# Interface replacements in a nanobody against a DNA ligase BRCT domain

The target is the BRCT domain of DNA ligase from Leuconostoc citreum. The site combines a helical face, bearing alanines and charged side chains, with neighbouring loops that expose backbone groups and hydrophobic residues.

Target sequence: DETSFFYGKKIVLTGKLEKGSRTEATKWLQDHGAQVTGSVSAKTDLLIAGEDAGSKLDKANALGVTVWDEQAFIEAQAKEGTDK

The binder is a 126-residue nanobody, which starts as: QVQLVESGGGPVEAGGSLRLSCAASGRRVFFYSLAWFRQAPGKEREFLSVLGPGGRSTSIADSVKGRFTMSRDPAKITVYLQMNGLKPEDTAVYYCAATNSLSLRRLRIPSEYTDWGQGTQVTVSS

A model of the two together, with the target as the first chain:
């Protein structure tokens, strides 16, 4: 879906998610056109960080990569389902 | 397109405080970064503060750090700029701006923003 906020975004998932699995989150993001990668770089658009996110969170902060927690991701998923 | 309406400006004495509001609306406004800029007479627009989507990513200009605080109403797409310890040098038109960019470095650049409010005047007298 080319109208999705996530379309074309390079996204890293890290840490433990409480409300869903990383596998489910990855599939959802890919279905919405995102590129889910394993490493944070200067080209990363968004890090979604669950519990115990570790060194990837430190790297995202150092590079100025936008970071969402799991709740922010859940809210964004809900907003994607609303056509306003 | 995001519509932005600033309010809360006005005259204030040096040392005083003001809280500016920016009401944002429009399609997919949740996904926008919202920022405050200001423009004093004869000067270019100056970045003050930005909140990314979901209110997680923040940045604030060194020139106002410790005096200005940006916040968001979680129930509405409204952002605030709390300004304390105001000085005559803070006199300016204050603008709210919106973009769907996620890059925190680029969010300090006025040309990165696609939607702007009309501005609200803050005048600080000694």
């Amino acid at each position: 879906d080319e109208t999705s906020f996530f379309y074309g975004k390079k996204i890293v998932l890290t840490g433990k998610l409480e409300k869903g699995s990383r596998t489910e989150a990855t599939k959802w993001l890919q279905d919405h056109g995102a590129q889910v990668t394993g490493s944070v770089s200067a080209k990363t658009d968004l890090l979604i960080a669950g519990e115990d996110a570790g060194s990837k969170l430190d790297k995202a902060n150092a590079l100025g990569v936008t970071v969402w927690d799991e709740q922010a991701f859940i809210e964004a998923q809900a907003k994607e389902g609303t056509d306003k | 397109q995001v519509q932005l309406v600033e309010s809360g400006g006005g005259p204030v004495e040096a040392g005083g405080s003001l809280r500016l509001s920016c009401a944002a609306s429009g399609r997919r406004v949740f996904f926008y970064s919202l920022a405050w800029f200001r423009q004093a007479p004869g000067k270019e627009r100056e970045f003050l503060s930005v909140l990314g989507p979901g209110g997680r990513s923040t940045s604030i200009a060194d020139s106002v750090k410790g005096r200005f605080t940006m916040s968001r109403d979680p129930a509405k797409i409204t952002v605030y700029l709390q300004m304390n310890g105001l000085k005559p040098e803070d006199t300016a038109v204050y603008y709210c701006a919106a973009t769907n960019s996620l890059s925190l470095r680029r969010l300090r650049i006025p040309s990165e923003y696609t939607d702007w409010g009309q501005g609200t005047q803050v005048t600080v007298s000694s």

All structures and binding effects here are computed, not measured, and may be mistaken. Numbering is sequential along each chain and follows no antibody scheme.

Initially, the nanobody's CDR1 loop lies against the target helix around Ala76, CDR2 meets target residues Val67 to Asp69, and CDR3 reaches target Phe5, Gly64 and Thr66. Each step makes one or more replacements in the current lead, the best binder so far, and is compared with it.

## Arg27Tyr/Phe30Gln

In CDR1, Arg27 rests on target Lys84 and hydrogen-bonds to its backbone, while Phe30 lies against target Glu75, Ala76 and Lys79. With tyrosine and glutamine in their places, predicted binding is weaker. The variant has no reliable placement on the target, so lost aromatic packing on the helix is only a possible cause.

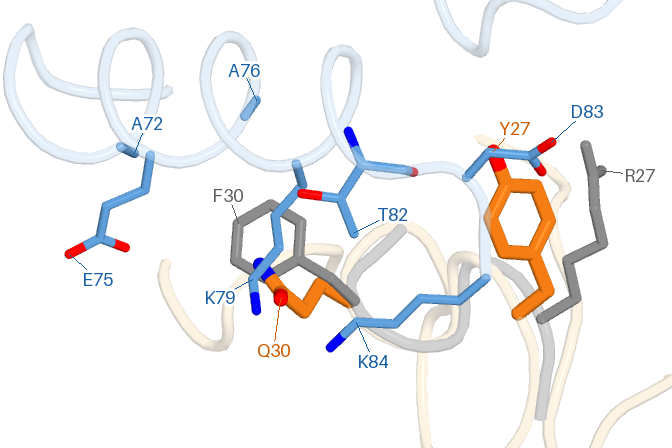
Arg27Tyr/Phe30Gln overlaid on the earlier design's pose near target Ala76, Lys79 and Lys84, with old side chains gray, new ones orange and target residues blue. Each close-up shows one of several predicted models, with close polar atoms joined by dashes; some don't hold up in repeat predictions, and the text doesn't count them.

## Gly52Ala

This replacement adds a methyl group to Gly52 of CDR2, which has no stable target contact. The variant ranks higher and becomes the current lead. Ala52 and binder Ser57 now pack against target Thr66, and binder Leu104 gains a backbone hydrogen bond to target Gly64. Filling a small gap probably outweighs the packing lost by binder Arg27 and Pro53.

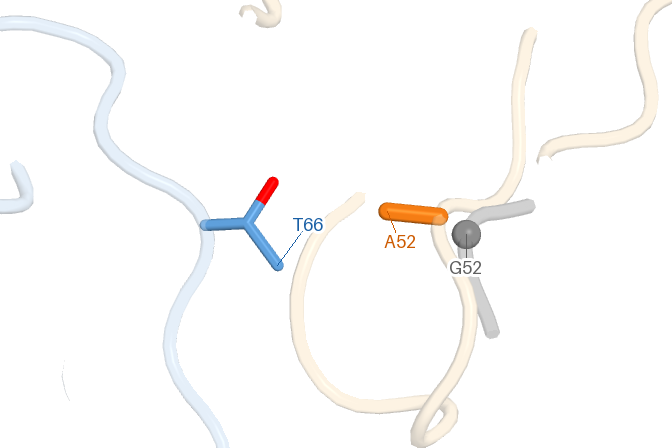
Gly52Ala beside target Thr66.

## Gly54Asp/Leu104Phe

Gly54 of CDR2 grazes target Trp68 and Ala72, and Leu104 of CDR3 both packs and pairs its backbone with target Gly64. Predicted binding is greatly reduced, and no dependable pose emerges. A charge beside a nonpolar patch, a bulky ring against the loop, or both may be responsible.

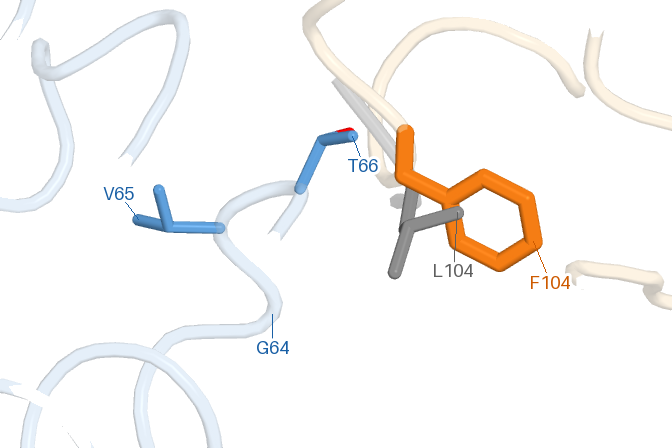
Leu104Phe near target Gly64, Val65 and Thr66.

## Arg27Asn/Leu104Val

In the current lead, Arg27 only brushes target Asp83, while Leu104 holds target Gly64. This pair of replacements ranks lower. Asn27 finds no lasting contact, and Val104 packs along target Gly64 to Thr66 without the backbone hydrogen bond. Binder Ser57 also loses its packing on target Thr66. The β-branched valine may disturb backbone pairing, though its effect is not isolated.

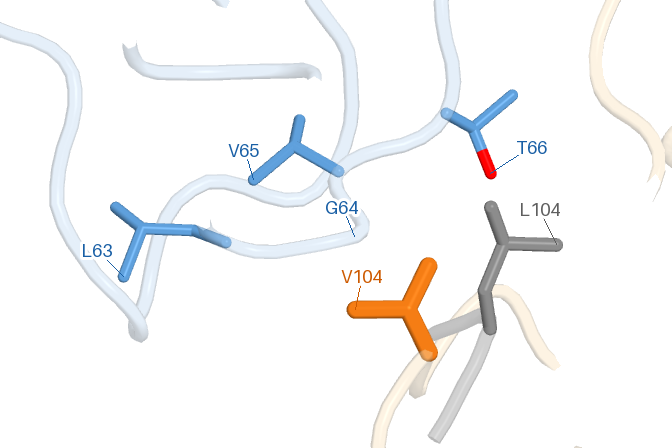
Leu104Val alongside target Leu63 to Thr66.

## Arg28His/Phe30Tyr

Arg28 of CDR1 forms a salt bridge with target Glu80, and Phe30 covers target Glu75, Ala76 and Lys79. Replacing both weakens predicted binding. His28 hydrogen-bonds to target Asp83 and the Thr3 backbone, Tyr30 packs only against target Lys79, and binder Ala52 leaves target Thr66. The new hydrogen bonds may be a poor exchange for the salt bridge and packing.

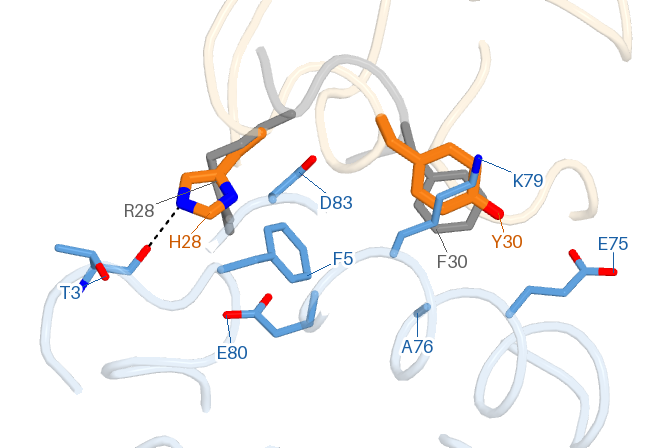
Arg28His/Phe30Tyr with target Thr3, Lys79, Glu80 and Asp83.

## Arg28Thr/Phe30Leu

The same binder residues, one paired with target Glu80 and the other lying on the helix, become threonine and leucine. The design ranks far lower. It cannot be placed with confidence, but removing the charge and the ring together plausibly leaves CDR1 with little grip.

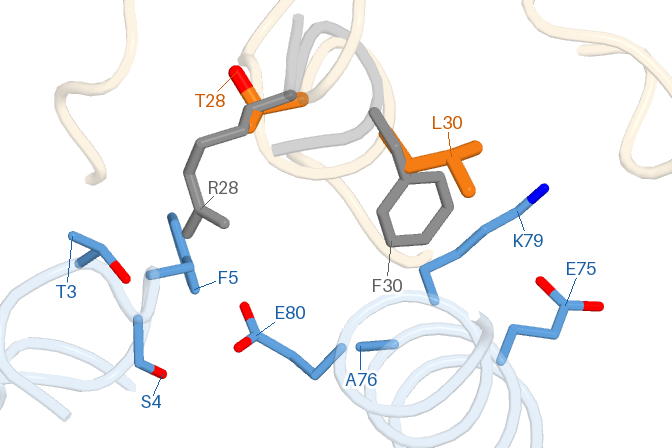
Arg28Thr/Phe30Leu near target Phe5, Ala76, Lys79 and Glu80.

## Phe30Asp/Ser57Gln

Binder Phe30 sits on the target helix, while Ser57 of CDR2 touches target Thr66 and hydrogen-bonds to the Val67 backbone. Predicted binding is reduced. Asp30 forms a salt bridge with target Lys79, as does binder Arg27 with target Asp83. Gln57 keeps the backbone bond and adds a hydrogen bond to target Asn61. These exposed polar contacts may be worth less than the close packing given up.

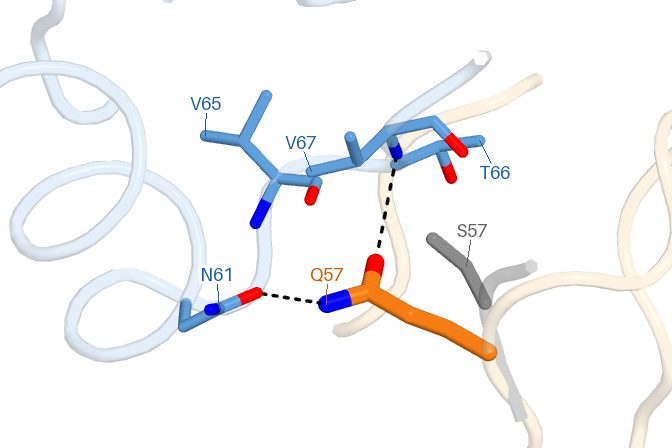
Ser57Gln with target Asn61, Thr66 and Val67.

## Arg27Tyr/Ser57His

Binder Arg27 has marginal contact with target Asp83, whereas Ser57 fits against target Thr66 and Val67. The variant has weaker predicted binding. Tyr27 leans on target Lys84, but His57 loses the serine's hydrogen bond, and binder Leu104 loses its bond to target Gly64. The imidazole ring is probably a poor fit so near the target backbone.

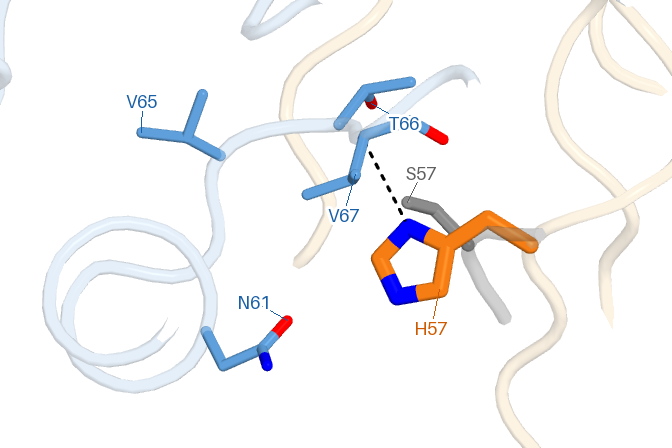
Ser57His beside target Asn61 and Val65 to Val67.

## Arg56Tyr/Ser57Gly

In CDR2, Arg56 rests against target Asp69, next to the bond from Ser57 to target Val67. Changing these neighbours lowers the ranking. Tyr56 spreads over target Trp68, Asp69 and Ala72, while Gly57 scarcely reaches the target. The broader aromatic contact seems not to compensate for removing the serine hydroxyl and the positive charge.

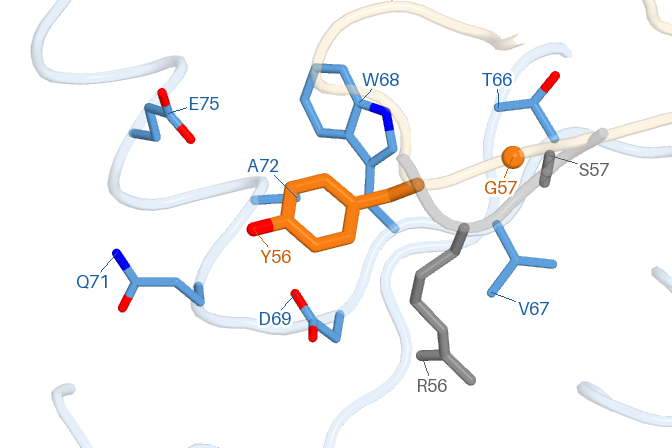
Arg56Tyr/Ser57Gly with target Thr66 to Asp69 and Ala72.

## Phe30Tyr/Ser103Asn

Binder Phe30 contacts target Glu75, Ala76 and Lys79, and Ser103 of CDR3 just reaches target Gly64. Predicted binding is much stronger, and both replacements join Ala52 in the current lead.

Tyr30 packs against target Ala76 and Lys79, and Asn103 hydrogen-bonds to the backbone of target Leu63 and Gly64. Binder Arg105 also engages target Ala62 and Leu63. The longer amide plausibly reaches backbone groups that serine cannot. Tyr30 earlier appeared in a lower-ranked pair, but neither replacement is tested alone.

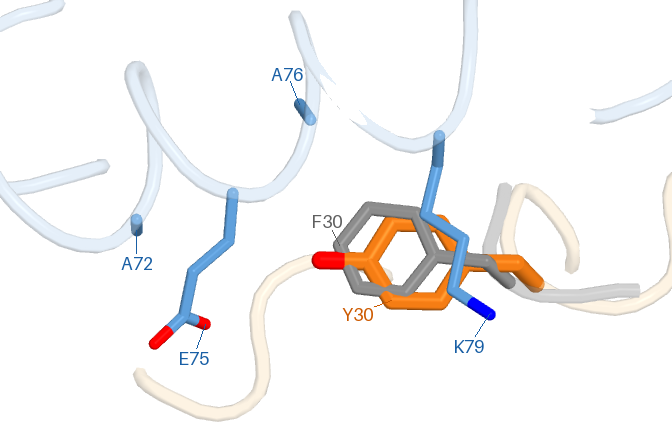
Phe30Tyr against target Ala72, Glu75, Ala76 and Lys79.

## Arg56Gly

In the new lead, Arg56 forms a salt bridge with target Asp69. Removing its side chain reduces predicted binding. Gly56 only skims target Val67, binder Asn103 loses its bonds to the target backbone, and binder Arg28 no longer packs against target Asp83. The lost charge pair may matter, or glycine may loosen CDR2 and shift the wider interface.

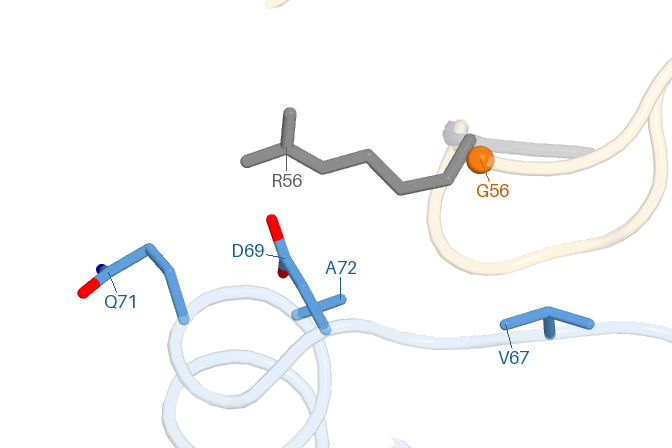
Arg56Gly near target Val67 and Asp69.

## Tyr30Ser/Arg56Glu

Binder Tyr30 lies on target Ala76 and Lys79, and Arg56 pairs with target Asp69. With serine and glutamate here, predicted binding is far weaker. Ser30 retains only target Lys79, Glu56 has no persistent partner, and binder Asn103 again loses its hydrogen bonds. Repulsion from target Asp69 likely compounds the reduced coverage of the helix.

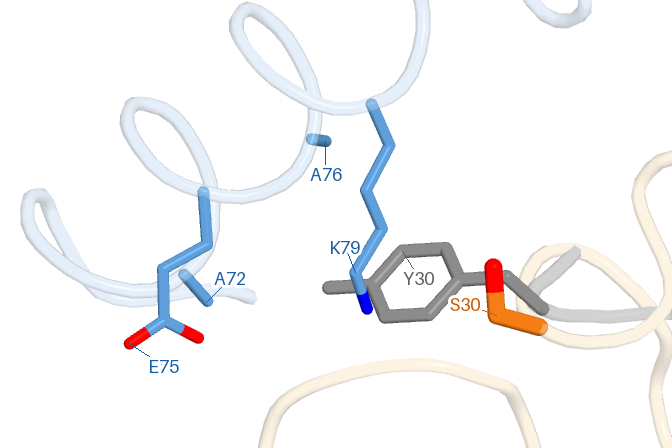
Tyr30Ser with target Ala76 and Lys79.

## Arg105Val

Arg105 of CDR3 hydrogen-bonds to the backbone of target Ala62 and rests on target Leu63. Valine leaves predicted binding essentially unchanged, and the current lead is kept. Val105 makes only glancing contact with target Leu63 and Gly64, which suggests that the arginine's contacts bring little net benefit.

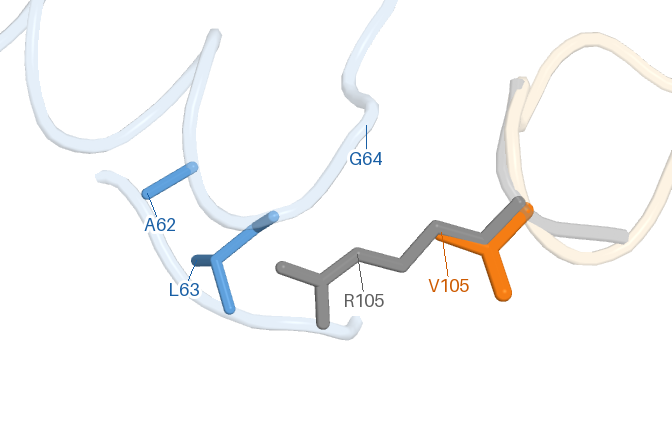
Arg105Val beside target Ala62, Leu63 and Gly64.

## Leu102Tyr

Leu102 of CDR3 nestles among target Phe5, Lys9 and Asp45, with its backbone hydrogen-bonded to target Thr66. This single replacement ranks far lower. Tyr102 keeps that bond and touches target Phe5 and Leu46, but leaves Lys9 and Asp45. The adjacent binder Asn103 loses its hydrogen bonds, so the larger ring probably displaces the loop.

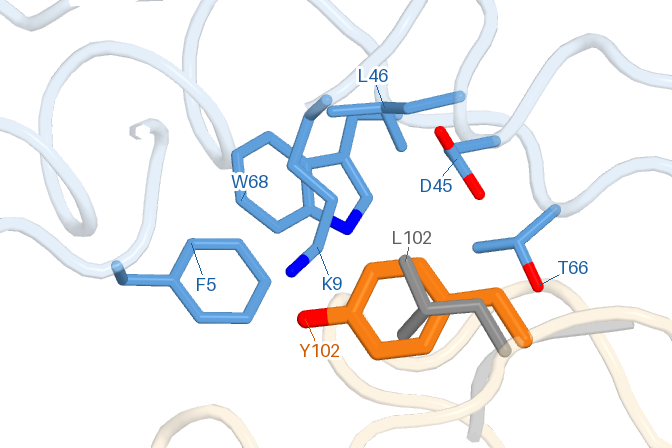
Leu102Tyr among target Phe5, Lys9, Asp45, Leu46 and Thr66.

## Gly54Ile/Arg105Leu

Binder Gly54 lies at the edge of contact with target Trp68 and Ala72, and Arg105 engages target Ala62 and Leu63. Predicted binding is improved, making this variant the current lead.

Ile54 covers target Trp68, Ala72 and Ala76, and Leu105 lies against target Leu63 and Gly64. Binder Arg28 gains a salt bridge to target Asp83, while Arg56 loses its bridge to target Asp69 and Tyr30 leaves target Ala76. Added nonpolar burial likely outweighs these losses, although the share of each replacement is unknown.

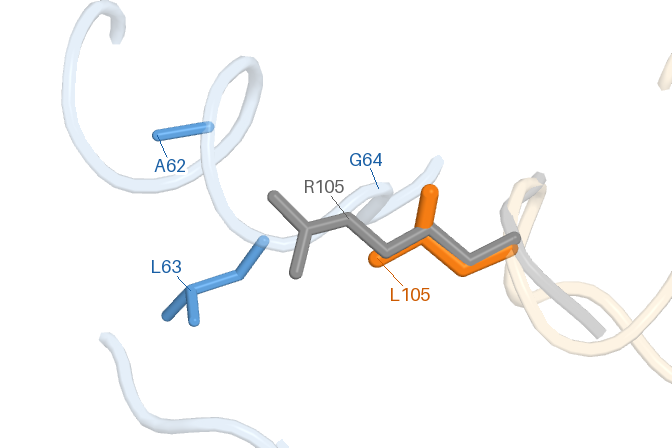
Arg105Leu with target Ala62, Leu63 and Gly64.

## Arg28Glu/Leu102Ala

Binder Arg28 now bridges target Glu80 and Asp83, and Leu102 occupies the space between target Phe5, Lys9 and Asp45. Predicted binding is sharply reduced. Glu28 makes no stable contact, and Ala102 touches only target Thr66. Binder Ser57 loses its packing and Asn103 its hydrogen bonds. Charge repulsion and a vacated pocket are both plausible causes.

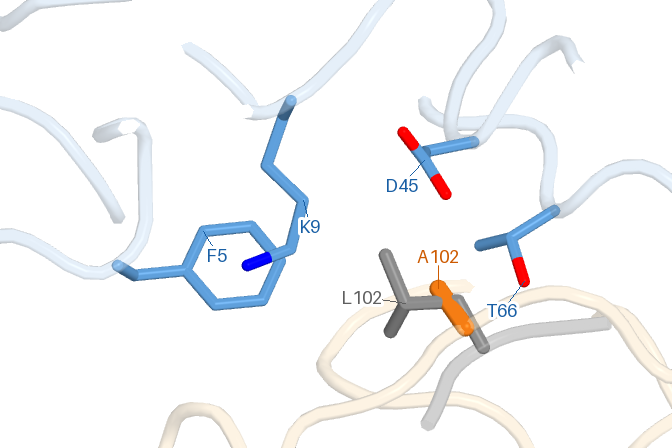
Leu102Ala near target Phe5, Lys9, Asp45 and Thr66.

## The final design and what the target favors

The best design carries Phe30Tyr/Gly52Ala/Gly54Ile/Ser103Asn/Arg105Leu. It ranks far higher than the start, and its interface is predicted with confidence.

Final sequence: QVQLVESGGGPVEAGGSLRLSCAASGRRVYFYSLAWFRQAPGKEREFLSVLAPIGRSTSIADSVKGRFTMSRDPAKITVYLQMNGLKPEDTAVYYCAATNSLNLLRLRIPSEYTDWGQGTQVTVSS

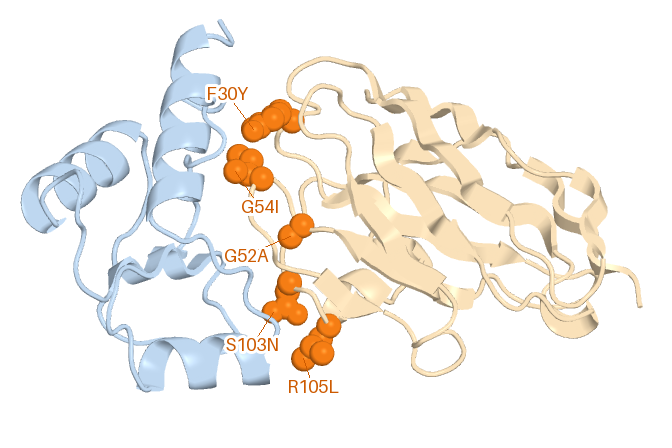
The final complex, with the target pale blue, the binder pale orange and side chains that differ from the start as orange spheres.

In CDR1, the predictions favor arginine at 28, facing target Glu80 and Asp83, and aromatic rings at 30 and 31 along the helix. In the final model, Tyr30 hydrogen-bonds to target Glu75 and packs against Lys79. Binder Phe31, never varied, covers target Phe5, Ala76 and Lys79.

In CDR2, they favor small side chains near target Thr66: alanine at 52, and serine at 57 to bond with the target Val67 backbone. A hydrophobic residue at 54 appears to suit the patch around target Trp68.

In CDR3, they favor leucine at 102 beside target Phe5, with Asn103 and Leu104 bonding to the target backbone around Gly64. Position 105 is more tolerant, accepting arginine, valine or leucine.

The predictions argue most directly against tyrosine at binder position 102 and glycine at 56. Evidence from paired replacements also discourages acidic residues at 28, 54 and 56, nonaromatic residues at 30, alanine at 102, and departures from Ser57 or Leu104. Overall, they favor snug nonpolar packing that preserves the hydrogen bonds to the target's exposed backbone.